User: How does this 89-residue minibinder sit on holo-[acyl-carrier-protein] synthase?

Target: MITGIGLDVIETERIAEKIQKEQGFRELIFAPEEVDYCEPKTHKYEHYAARFAAKEAFFKALGTGWTTGTAFNEIIVLGDENGKPELKLTGQTAATLQYLSLDKVKISLSHLKNIAAAVVVIED

Starting design: SILSAIEKLIEIAEEYKNGNRSKEMFEKLTDAFGELIKEYFKGSAEMREAIVPYMSPVLRILFEAESLDDELIDFLLDIIYKIREKILQ

Backbone model:
């Protein structure tokens, strides 16, 4: 049964601006694994933006939005063995959401030059 | 220091709540959060682990908005006071 669904759309320039300020936004939002994936890409900010949209869509799918005990960089969006995007939880965020039975997550991503979008579905 | 950064963020958030909610004041608020992020990464792993779950709600509020209504600024203040509590522990 679907217990939550979320959608987010974001301009790639908003992500680019935050990362380019070098105030730690990149590290607060993205896990090292995601940075390692995105940084060498020619259009890296499109890839960063898609991952941010996925995390924001995930928070929207949770329904409460303001759940303490969750962190952006503990919500990791990378490809599985076939390159299909998946969302994995780590650290305290994983512990919290397993406790709430909110850890069965499906995602889909899309991005263009200046816009990224993600949809997240949480199943019981 | 992370304590001085959180105290400044609280000061600016209170000023925003009680006064002029201009675009300029909102930018001061987001800049103060940027300074907190810098100090956060200079801190110990133990300190970072203690406060990172509270940093996400602040990020979401300040990234998506261009101004805050009464409900959002009260919620923001509640969270950043909790961050200060964790820092002082």

Advisor: Every structure and outcome here is computed, with no binding measurements behind it. The binder's second helix lays Phe33, Ile37 and Phe41 around target Leu28. Its third helix puts Leu59, Arg60 and Phe63 against a largely hydrophobic surface including target Phe25, Phe52 and Phe72. Binder Ile61 and Phe75 touch target Trp66, and binder Glu64 lies near target Asp8 and Glu56.

User: How would F33I+F63M change engagement with the target?

Advisor: It weakens predicted engagement, so the starting design remains the incumbent. Binder Ile33 loses phenylalanine's contacts with target Phe25 and Leu28, while binder Met63 trades target Ile10 for Phe25. Losing either aromatic ring could be responsible.

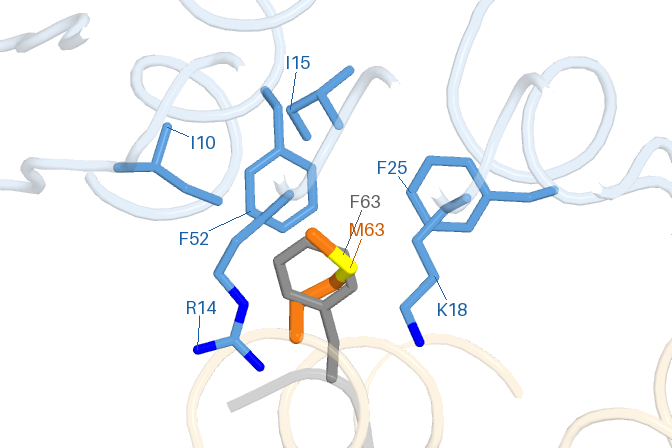
F63M near target Ile10, Phe25 and Phe52, with the old side chain gray, the new one orange and target residues blue. In every panel, a dashed line is a polar contact in that particular model; the text counts only contacts that most of the models share.

User: Does L59K+F63E hurt binding?

Advisor: Yes, predicted binding suffers badly, and the binder has no reliable placement. Its Leu59 and Phe63 cover hydrophobic target residues such as Ile29 and Phe52, where burying charges is probably costly.

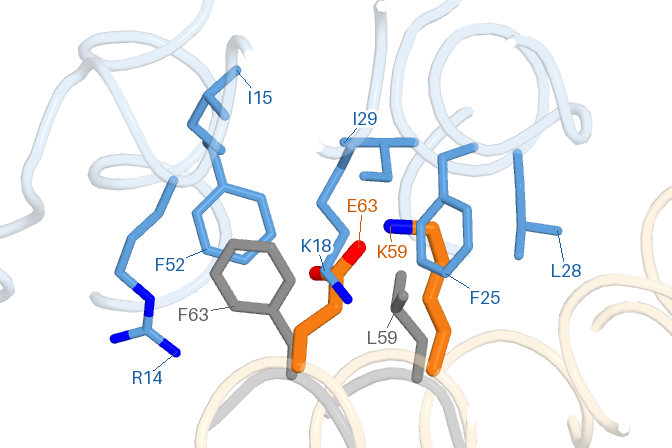
L59K+F63E overlaid on the incumbent's pose, near target Phe25, Ile29 and Phe52.

User: Would P53V+Y54N be worth keeping?

Advisor: No, predicted binding declines sharply. Binder Pro53 and Tyr54 rest on target loop residues Gly69 and Thr68, respectively. The variant's pose is too uncertain for contacts to explain the loss.

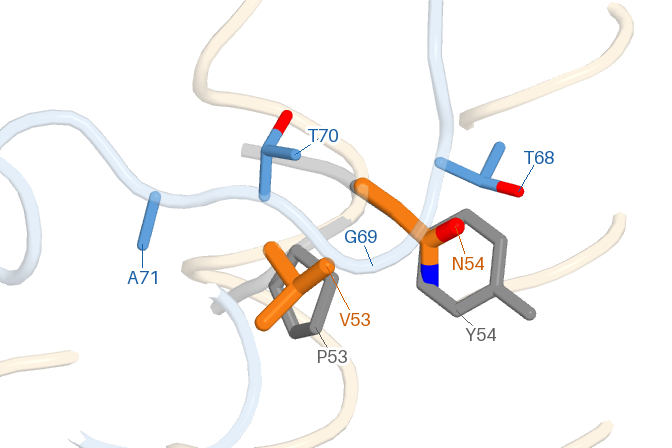
P53V+Y54N overlaid on the incumbent's pose, near target Thr68 and Gly69.

User: How would P57I change engagement?

Advisor: It strengthens modelled engagement and gives a new incumbent. In the binder's third helix, Pro57 only grazes target Trp66, whereas isoleucine packs against it. Added hydrophobic contact and a more regular helix may both help, although binder Ser56 loses its hydrogen bond to target Thr70.

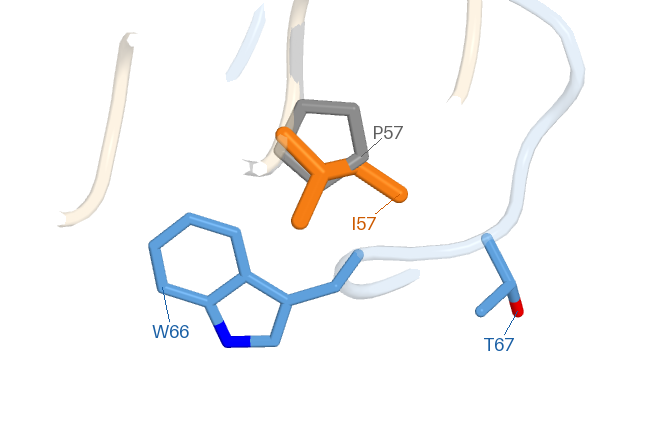
P57I beside target Trp66 and Thr67.

User: Does E49D hurt binding?

Advisor: No, predicted binding is essentially unchanged, and the incumbent keeps Glu49. Either residue at this third-helix position makes a backbone hydrogen bond to target Gln92, which may be why side-chain length matters little.

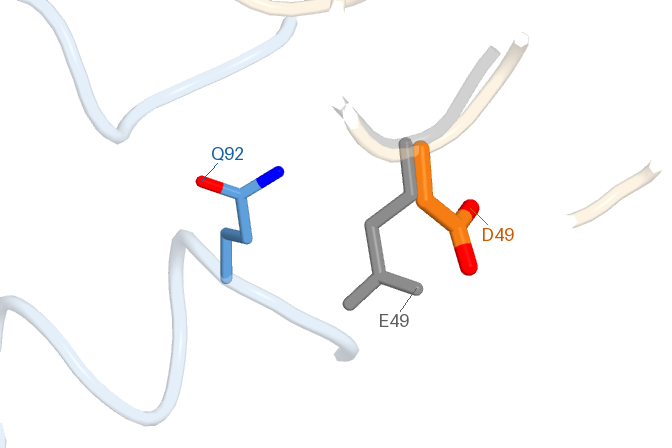
E49D beside target Gln92.

User: Is P53S+E64R worth adopting?

Advisor: Yes, predicted binding improves, and both edits join the incumbent. Where proline only packs, binder Ser53 hydrogen-bonds to the backbone of target Gly69 and Thr70. In the binder's loop, Arg64 replaces a like-charge pairing with a salt bridge to target Asp8 and adds contacts with target Val9 and Ile10, though it approaches target Lys60. Either edit could supply the gain.

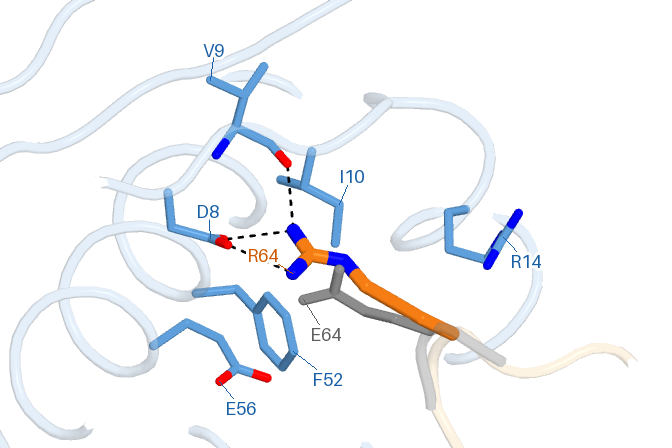
E64R among target Asp8, Val9, Ile10 and Glu56.

User: What would G34L+S53A do to engagement?

Advisor: It greatly weakens predicted engagement, leaving no dependable pose. Alanine lacks the hydroxyl that binder Ser53 offers the target loop, while leucine adds bulk where binder Gly34 skims target Gln23. The trial cannot separate these effects.

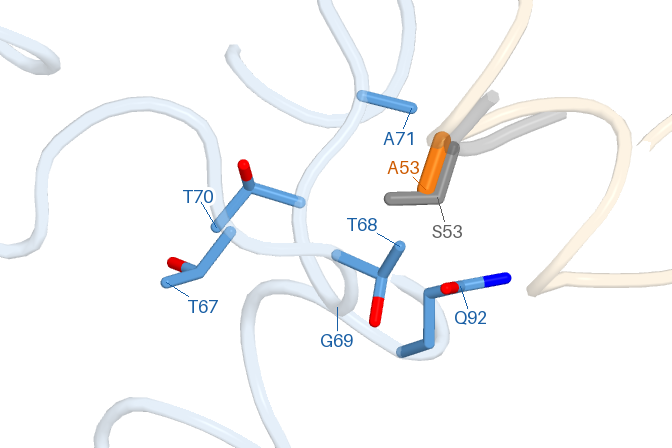
S53A overlaid on the incumbent's pose, near target Thr68, Gly69 and Thr70.

User: Does S53M+F75Y hurt binding?

Advisor: Yes, the predicted loss is large. Binder Met53 touches target Gly69 and Thr70 without serine's hydrogen bonds. In the binder's fourth helix, Tyr75 keeps its contact with target Trp66 and adds a hydrogen bond, but binder Phe33 loses its packing. The new bond apparently cannot offset the losses.

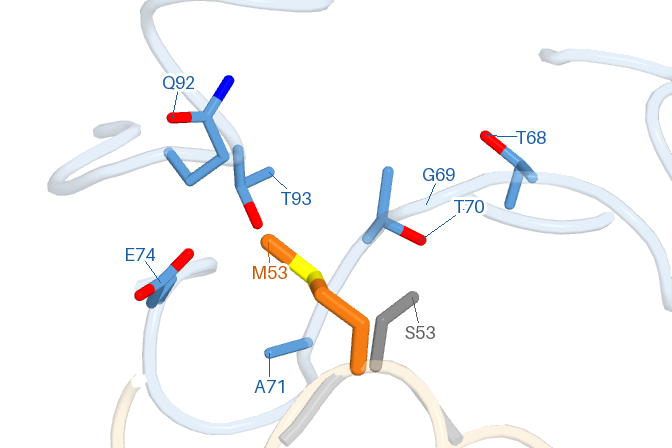
S53M beside target Gly69, Thr70 and Gln92.

User: Would F33I+S56R be worth keeping?

Advisor: No, expected binding falls steeply, and the placement becomes uncertain. Binder Ser56 fits against target Ala71 and hydrogen-bonds to the backbone of target Phe72, so arginine may be too large. Removing the binder's Phe33 ring could also contribute.

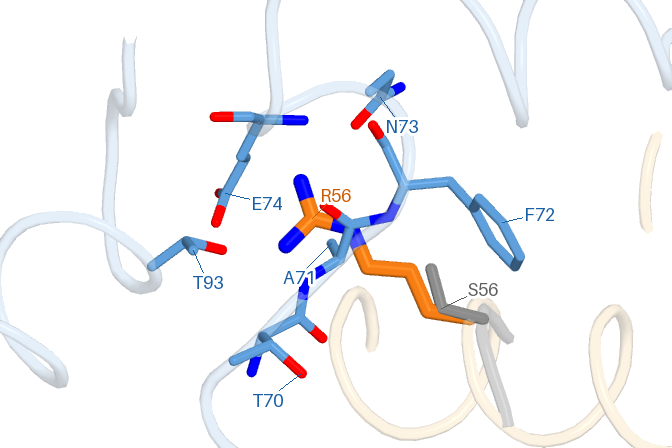
S56R overlaid on the incumbent's pose, near target Ala71, Phe72 and Asn73.

User: How would Y54H+L59R alter engagement?

Advisor: Modelled engagement is far weaker, with no trustworthy pose. Binder Tyr54 rests on target Thr68, while binder Leu59 nestles among target Phe25, Leu28, Ile29 and Phe72. A charge in that oily patch is the likelier problem, though neither edit is isolated.

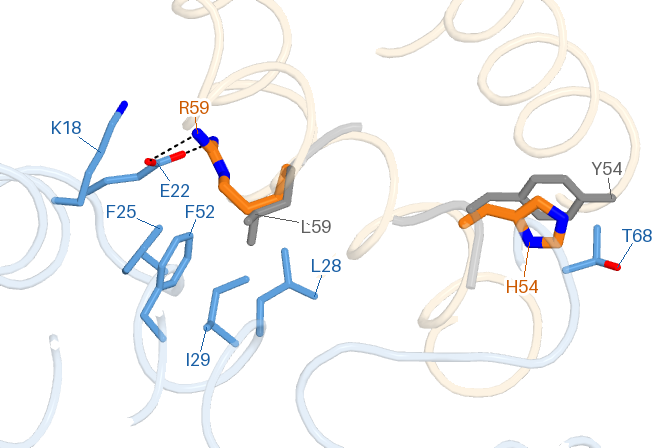
Y54H+L59R with target Phe25, Leu28, Ile29 and Thr68.

User: Does F33W+M55F hurt binding?

Advisor: Yes, it lowers predicted binding. Binder Trp33 only brushes target Leu28 and loses target Phe25, while binder Phe55 touches target Leu28 just as methionine does. Binder Leu59 also loses target Leu28, so the extra bulk seems to fit less well.

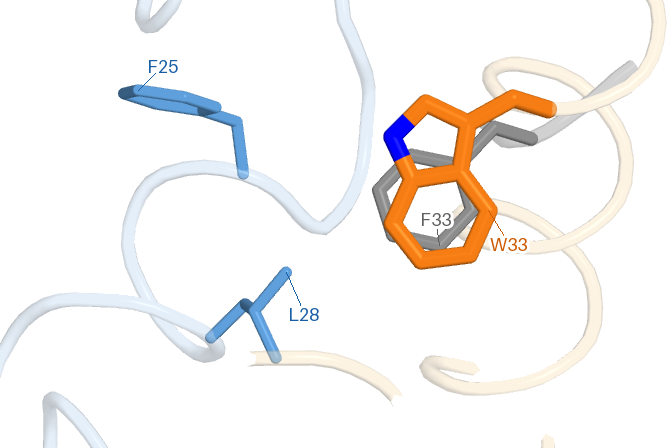
F33W beside target Phe25 and Leu28.

User: Is R60Y+F63E worth adopting?

Advisor: No, predicted binding drops heavily, and no clear pose emerges. Binder Arg60 lies along target Phe59, Trp66 and Phe72, a fit that rigid tyrosine may not reproduce. Glutamate also puts a charge where binder Phe63 meets target Ile10, Ile15 and Phe52.

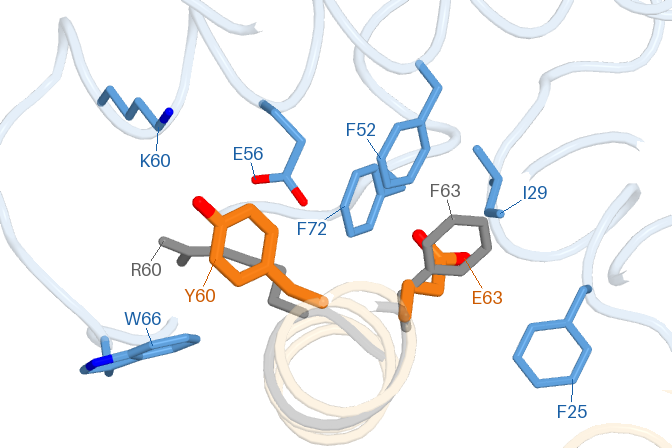
R60Y+F63E overlaid on the incumbent's pose, near target Phe52, Trp66 and Phe72.

User: How would Y54I change engagement?

Advisor: It weakens predicted engagement severely and leaves the pose unresolved. Binder Tyr54 packs only against target Thr68, which hardly explains so large an effect. A flat ring may suit this spot better than a branched side chain.

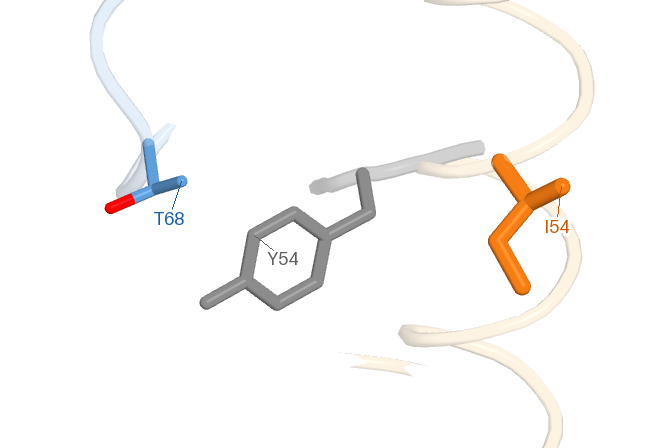
Y54I overlaid on the incumbent's pose, beside target Thr68.

User: Does F33I+R64V+E66D hurt binding?

Advisor: Yes, computed binding is much worse, with no convincing placement. Valine cannot make binder Arg64's salt bridge to target Asp8, and the binder again loses its Phe33 ring. Binder Glu66 scarcely reaches target Arg14, so shortening it may matter less.

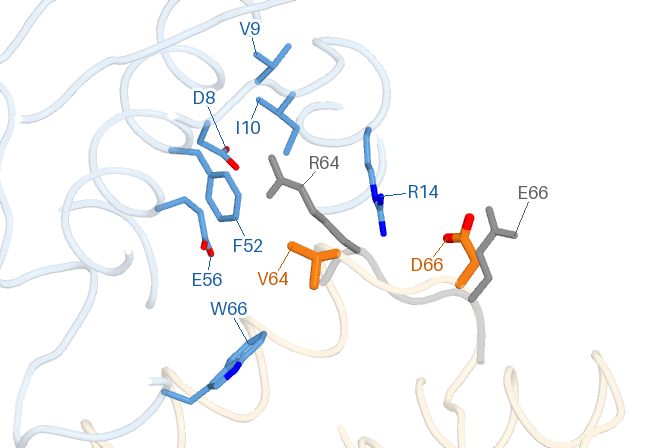
R64V+E66D near target Asp8, Ile10 and Arg14.

User: Would V52N+F75A be worth keeping?

Advisor: Yes, predicted binding improves, making this the incumbent. In the binder's third helix, Asn52 exchanges valine's packing on target Ala71 for a hydrogen bond to target Asn73. Binder Ala75 retains little of phenylalanine's contact with target Trp66. The new bond plausibly helps, and the large ring appears dispensable here.

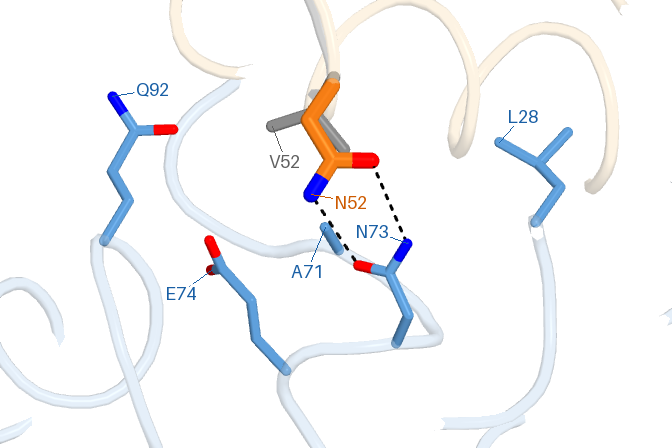
V52N near target Ala71 and Asn73.

User: What would T30D+I37V+Y54H do to engagement?

Advisor: It strengthens predicted engagement, and all three edits enter the incumbent. In the binder's second helix, Thr30 has no lasting contact, but Asp30 forms salt bridges with target Lys18 and Lys21. Binder Val37 preserves the packing on target Gly24, Phe25 and Leu28, and binder His54 still meets target Thr68. The charge pairing is a plausible, unisolated source of the gain. Histidine's acceptance here also points to L59R as the trouble in their shared trial.

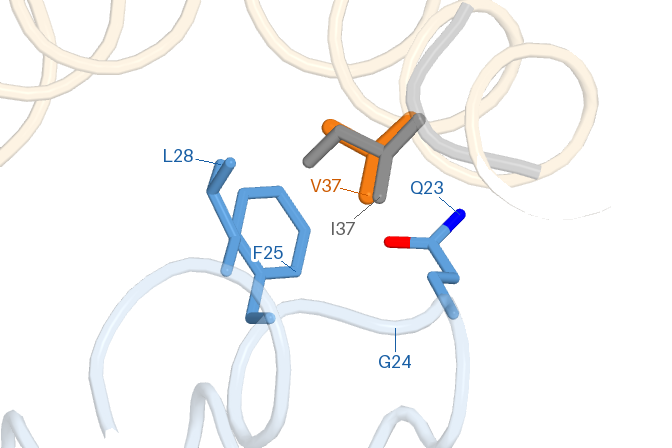
I37V beside target Gly24, Phe25 and Leu28.

User: Which design comes out best overall?

Advisor: The one carrying T30D+I37V+V52N+S53 in place of proline, together with Y54H+P57I+E64R+F75A. It is predicted to bind far better than the start, with a confidently modelled interface.

Final design: SILSAIEKLIEIAEEYKNGNRSKEMFEKLDDAFGELVKEYFKGSAEMREAINSHMSIVLRILFRAESLDDELIDALLDIIYKIREKILQ

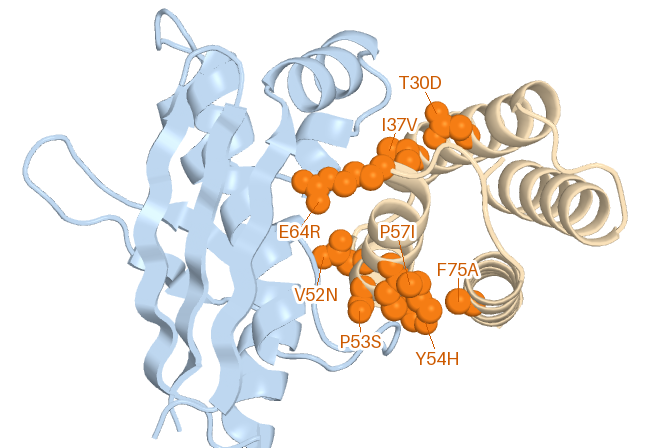
The final complex, with the target pale blue, the binder pale orange and side chains that differ from the start as orange spheres.

User: What does this target want from a binder?

Advisor: The predictions favor a hydrophobic core, with binder Phe33, Leu59 and Phe63 covering the surface around target Phe25, Ile29 and Phe52, and binder Ile57, Arg60 and Ile61 against target Trp66.

Around that core, they favor matched polar groups: an acid at binder position 30 for target Lys18 and Lys21, arginine at binder position 64 for target Asp8, and compact hydrogen-bonding side chains at binder positions 52, 53 and 56 for the target stretch from Gly69 to Asn73. Binder position 54 appears to prefer a ring, either tyrosine or histidine.

On the binder, they disfavor charges at 59 or 63, isoleucine or tryptophan at 33, isoleucine at 54, arginine at 56, and replacing Ser53 with alanine or methionine. Most of these preferences are inferred from combined edits; the predicted gain from P57I and loss from Y54I are the ones seen in isolation.